# Substitutions in a minibinder against rubrerythrin

The binder covers a helical surface of rubrerythrin, where exposed methionines, leucines and aromatic rings lie among arginines and glutamates. The structures and binding effects described here are computed, and only experiments could confirm them.

Target sequence: MDLDGYTLEGLLLTAIRSEMDARVVYSTLADRVENALLSNRLTFLAAEEERHQAFLESEYRRRFGGRDPEPPDDSPVPLPEIEIPGEDFVLSEILTQAMEAEMAARDFYLSLAGRFEDAPETRTMLLHFARMEMGHYHLLEAERASIETFEEYDIDWGMMHVGP

Starting binder sequence: GEDSEIAEAFIEMMADLDERLIAIEAELERNGSSGDSSRISELAAILEQYEDVMSAMFKFLKDIRDR

The binder is a 67-residue pair of helices joined by a loop. Its first helix runs past the target's His128, Arg131 and His138, while its second extends from the target's Arg41 across Phe44 and Met132 to Phe55 and Glu121. Each variant is built on, and compared with, the best design so far, called the reference.

## M14L + S37E

Applied to the starting binder, M14L + S37E is predicted to benefit binding. In the first helix, Leu14 rests against the target's His128 as methionine did. In the second, Ser37 had no steady partner, whereas the longer, negatively charged Glu37 forms a salt bridge with the target's Arg41. That bridge plausibly outweighs some contacts lost along the first helix and loop, although neither substitution is tested alone. This variant becomes the reference.

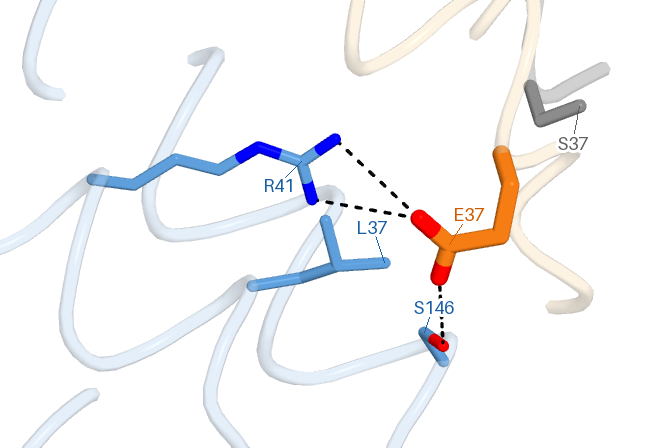
S37E beside the target's Leu37, Arg41 and Ser146, with the old side chain gray, the new one orange and target residues blue. Dashes in these pictures mark polar contacts in a single prediction; the description keeps to bonds found in a majority of the models.

## L21Y + E51N

The prediction for L21Y + E51N is severely impaired binding. In the reference, the binder's Leu21 lies against the target's Arg131, and its Glu51 hydrogen-bonds to the target's His52. The variant cannot be placed reliably on the target, so its new contacts are unknown. Tyrosine may be too bulky or asparagine too short, and both are discarded.

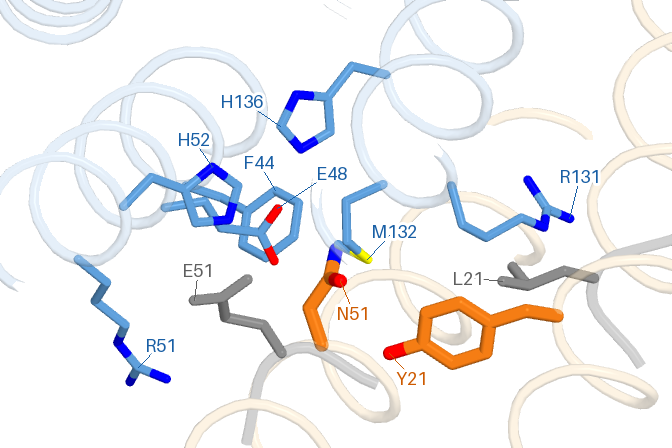
E51N and L21Y, laid onto the earlier design's pose, near the target's Glu48, Arg51, His52 and Arg131.

## L21M + L28M

Carrying L21M + L28M, the binder is expected to fall far short of the reference. Both positions are in the first helix, where Leu21 touches the target's Arg131 and Leu28 has no lasting partner. Methionine is also hydrophobic, though more flexible than leucine. With no dependable pose for the variant, contacts cannot explain so large a loss, and the reference stands.

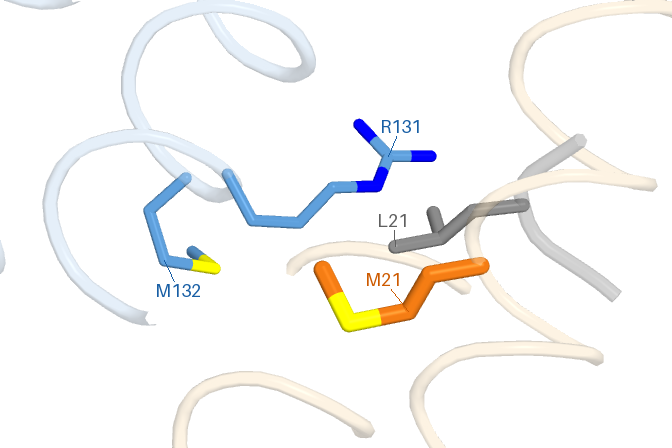
L21M, laid onto the earlier design's pose, beside the target's Arg131 and Met132.

## S41N + E51M

Judged against the reference, the modelled hold of S41N + E51M is neither firmer nor looser. The binder's Asn41 preserves serine's hydrogen bond to the target's Arg41. Met51 removes a negative charge near the target's Glu48 and reaches its Phe129 and Met132, but gives up the hydrogen bond to its His52. These effects may cancel, and the pair is not kept.

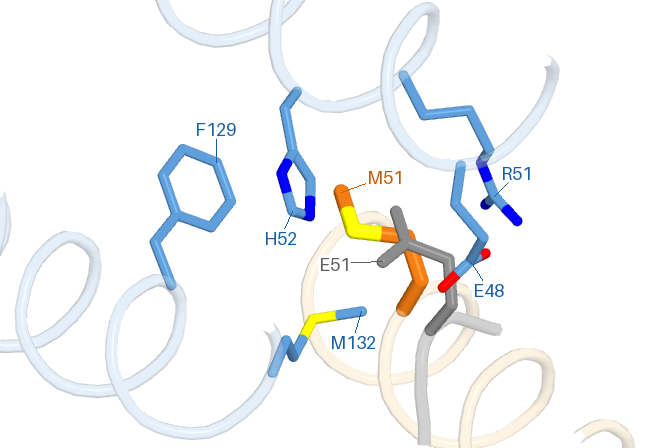
E51M among the target's Glu48, Arg51, His52, Phe129 and Met132.

## L28M + E51D

With L28M + E51D, predicted binding is much like that of the reference. The binder's Met28 only grazes the target's Ala142. Asp51 remains near the like charge of the target's Glu48 and trades the His52 hydrogen bond for a salt bridge with the target's Arg51. The binder's Asp52 loses its own bridge to that arginine, so the pairing seems merely to move. The reference is unchanged.

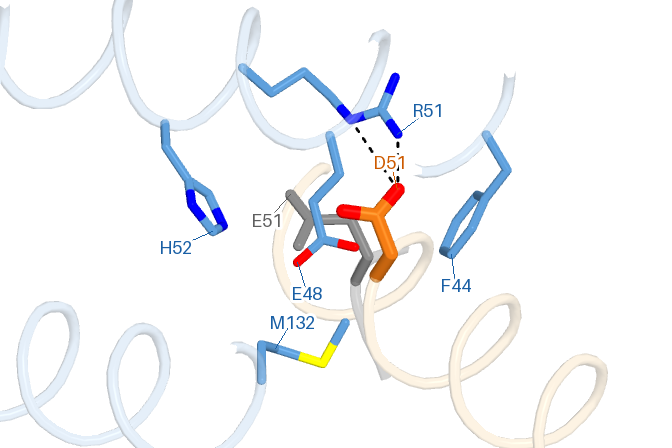
E51D near the target's Phe44, Glu48, Arg51 and His52.

## I40L + L47Y + L61R

Against this target, I40L + L47Y + L61R makes for a far worse predicted binder. All three positions lie on the second helix: Ile40 meets the target's Arg41 and Ala142, Leu47 its Phe44, Met132, Gly135 and Leu139, and Leu61 its Glu121. No trustworthy pose emerges. Tyrosine might overfill the hydrophobic site at position 47, but the three effects cannot be separated, and none is retained.

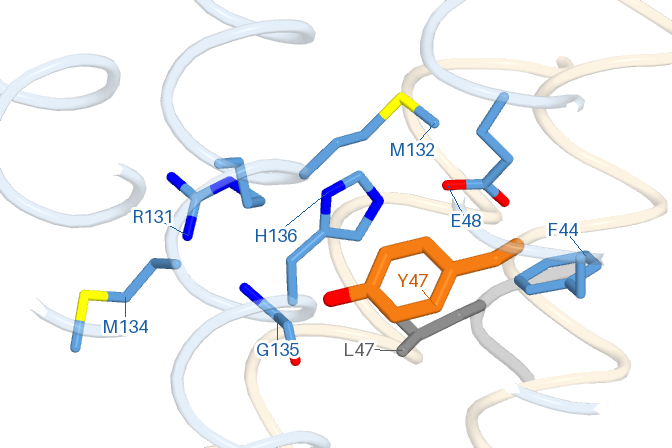
L47Y among target residues including Phe44, Met132, Gly135 and His136.

## E37D + R65E

Applied to the reference, E37D + R65E is predicted to be detrimental. Asp37, one carbon shorter than glutamate, loses the salt bridge to the target's Arg41, though it makes a backbone hydrogen bond there. Near the binder's C-terminus, Arg65 paired with the target's Glu59 and Glu121, whereas Glu65 faces Glu121 with a like charge. Losing attraction at both ends of the helix probably explains the decline, and the variant is dropped.

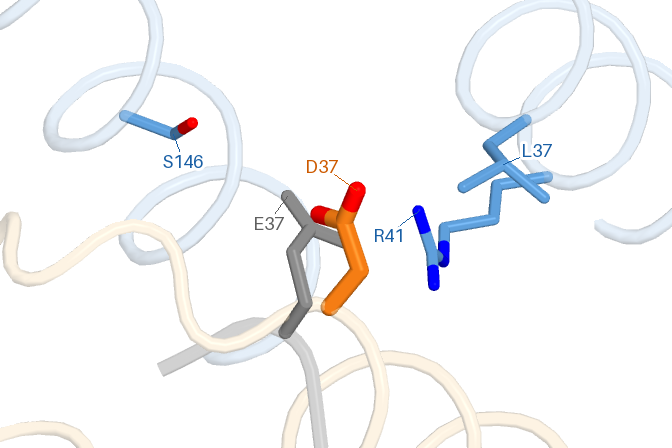
E37D beside the target's Leu37, Arg41 and Ser146.

## E25R + I40M + D52Y

Modelling of E25R + I40M + D52Y indicates greatly impaired binding. The binder's Arg25 still touches the target's His138 but cannot replace glutamate's salt bridge to Arg131. Tyr52 likewise forfeits aspartate's bridge to the target's Arg51 and finds no stable partner. Met40 keeps the target's Ala142 while shifting from Arg41 to Glu143. Removing two acids that paired with arginines is a likely cause, and the reference stays.

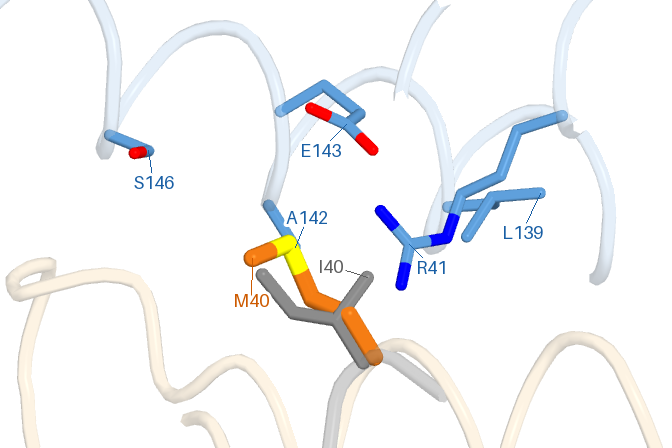
I40M near the target's Arg41, Leu139, Ala142 and Glu143.

## I22E + E48Q

The binder carrying I22E + E48Q roughly matches the reference in predicted binding. Its Glu22, like the isoleucine before it, only brushes the target's Arg131, so being near an arginine does not guarantee a salt bridge. Its Gln48 lies on the target's Phe44 as glutamate did, suggesting that this contact needs no charge. Neither is adopted.

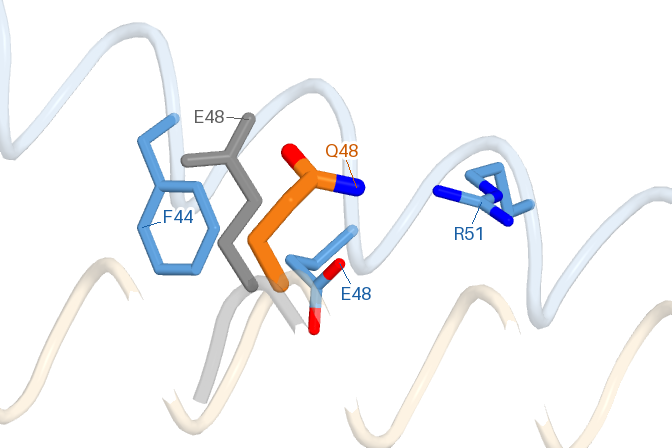
E48Q beside the target's Phe44, Glu48 and Arg51.

## E29S + S33Y + F58I

Compared with the reference, E29S + S33Y + F58I has about the same computed grip. The binder's Ser29 removes a like charge near the target's Glu141 and makes no steady contact. In the loop, Tyr33 leans on the target's Ala142, where serine only skimmed Ala145 and Ser146. Ile58 keeps phenylalanine's contact with the target's Phe55 and adds Met125. The extra packing brings no clear gain, so the reference remains.

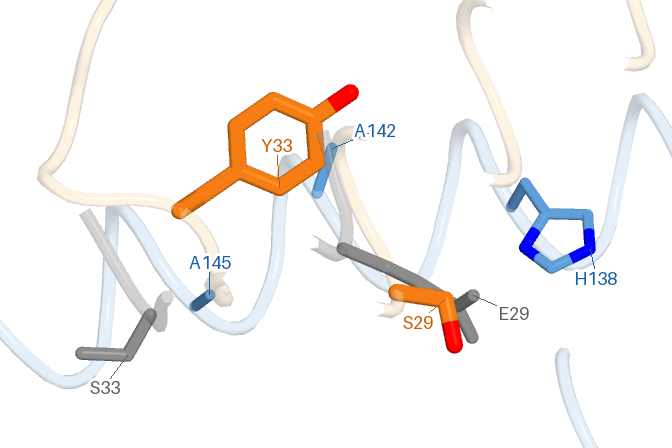
S33Y and E29S near the target's His138, Ala142 and Ala145.

## L14I + Y50I

With L14I + Y50I, the binder is predicted to hold the target much more loosely. Ile14 maintains leucine's contact with the target's His128. The binder's Tyr50, midway along the second helix, hydrogen-bonded to that histidine and packed against it and Met132, but the short, nonpolar Ile50 loses all of this. Position 50 is the likelier cause, and new contacts from the first helix do not compensate. The variant is set aside.

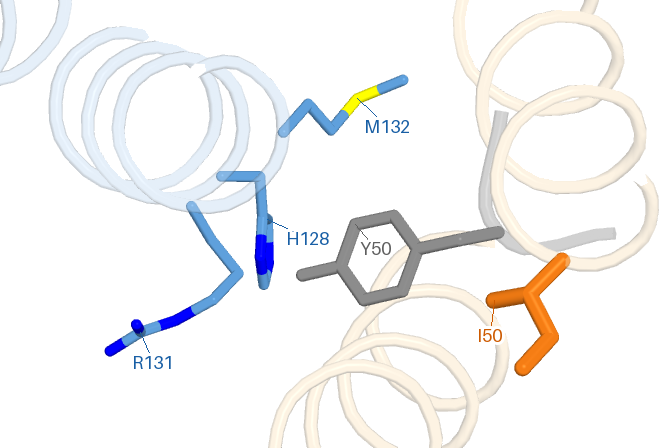
Y50I beside the target's His128, Arg131 and Met132.

## I40H + Y50Q

I40H + Y50Q makes for a much poorer binder in the model. His40 retains isoleucine's contact with the target's Ala142 but not with Arg41. Gln50 touches the target's Met132 yet loses tyrosine's packing and hydrogen bond with His128. Polarity alone appears insufficient at position 50, although His40 may share the blame. Neither substitution is kept.

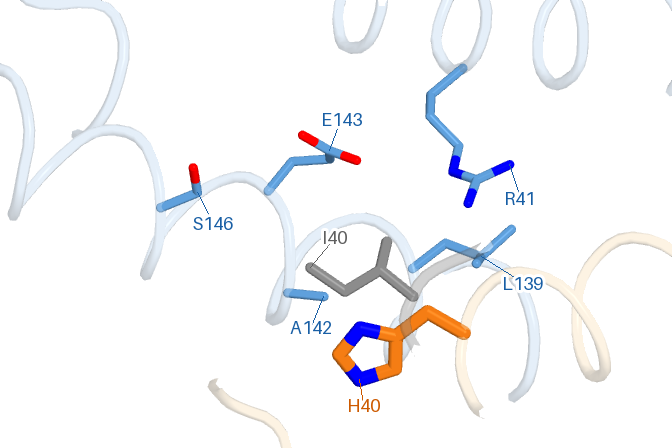
I40H near the target's Arg41, Leu139, Ala142 and Glu143.

## L14F + S33G + F58Y

On this binder, L14F + S33G + F58Y is predicted to be beneficial. Phe14 takes over leucine's contact with the target's His128. Gly33 forms a backbone-to-backbone hydrogen bond with the target's Ala142, which serine did not, perhaps because glycine lets the loop bend more freely. Tyr58 keeps a ring against the target's Phe55, and its added hydroxyl can account for a new hydrogen bond to the target's Ser58. Any of these may contribute, and all three enter the new reference.

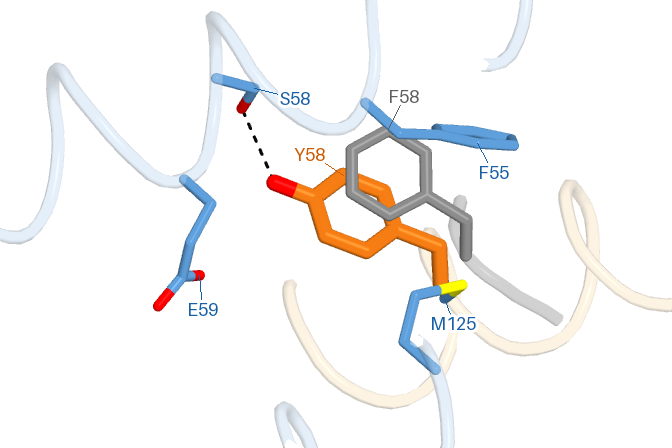
F58Y among the target's Phe55, Ser58, Glu59 and Met125.

## L21M + R65D

The computed result for L21M + R65D is impaired binding. Met21 packs against the target's Arg131 as leucine did. In this reference the binder's Arg65 rests on the target's Arg62 despite their like charges, while the shorter Asp65 makes no steady contact. Both acids tried at position 65 accompany a decline, possibly because of the target's nearby glutamates, but neither is isolated. The reference holds.

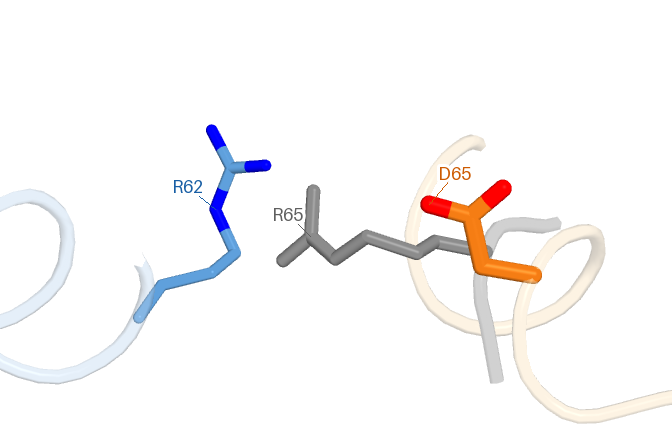
R65D near the target's Arg62.

## Y50R + M57W

Carrying Y50R + M57W, the binder is expected to outperform the reference. Arg50 reproduces tyrosine's hydrogen bond to the target's His128 and its packing on His128, Arg131 and Met132. Unlike isoleucine or glutamine, arginine appears to offer both the reach and the hydrogen-bonding group needed. The binder's Met57 touched only the target's Met125, whereas the broad Trp57 ring also covers Thr124 and His128. That wider coverage may supply the gain, and the pair is carried forward together.

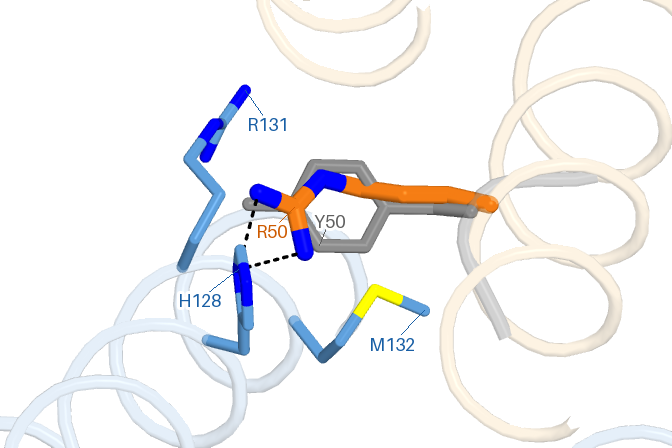
Y50R beside the target's His128, Arg131 and Met132.

## L21E + S55R

Relative to the reference, the predicted hold of L21E + S55R is looser. Glu21 exchanges leucine's packing on the target's Arg131 for glancing contact, and the binder's Glu25 loses its salt bridge to that arginine. Arg55 replaces serine's hydrogen bond to the target's Arg51 with a like charge beside it. Both changes plausibly hurt, and neither is retained.

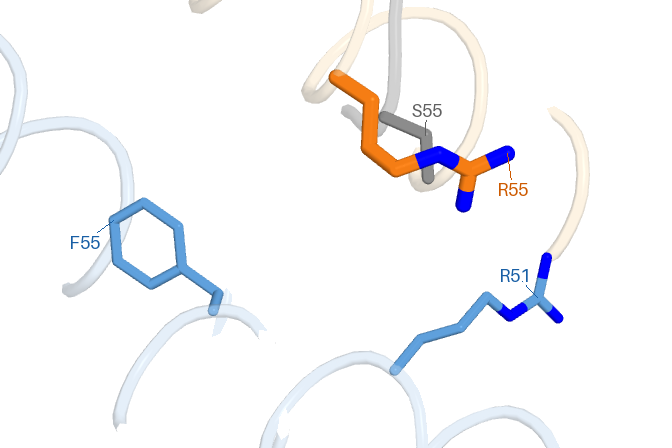
S55R beside the target's Arg51 and Phe55.

## The final design

The best design is the Y50R + M57W variant, which differs from the start by M14F + S33G + S37E + Y50R + M57W + F58Y. Its interface is modelled with confidence, and its predicted binding is far better than the starting binder's.

Final binder sequence: GEDSEIAEAFIEMFADLDERLIAIEAELERNGGSGDESRISELAAILEQREDVMSAWYKFLKDIRDR

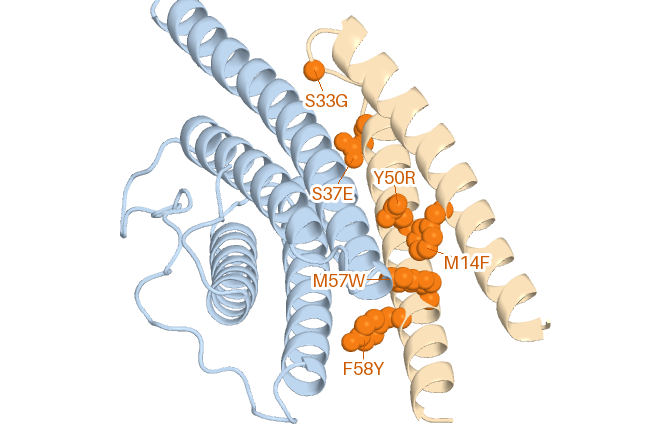
The final complex, with the target pale blue, the binder pale orange and side chains that differ from the start as orange spheres.

## What the target wants from a binder

The predictions favor a long side chain at binder position 50, tyrosine or arginine, that packs against the target's His128 and hydrogen-bonds to it. Around it they favor aromatics at binder positions 14, 57 and 58, covering the target's His128, Met125 and Phe55. The binder's Leu21, Ile40, Leu43, Leu47 and Met54 supply further hydrophobic packing, and glycine suits loop position 33.

The target's arginines are best met by acids: the binder's Glu37 for Arg41, Asp52 for Arg51, and Asp18 and Glu25 for Arg131. The binder's Arg65 in turn pairs with the target's Glu121. Binder positions 22, 48 and 51 tolerate some change.

The predictions argue against placing arginine opposite the target's arginines at binder positions 25 and 55, shortening Glu37, putting an acid at 65, or losing the His128 contact from position 50. Every variant that replaces the binder's Leu21 or Ile40 also fares worse. Because substitutions always come in groups, these preferences for individual positions remain inferences.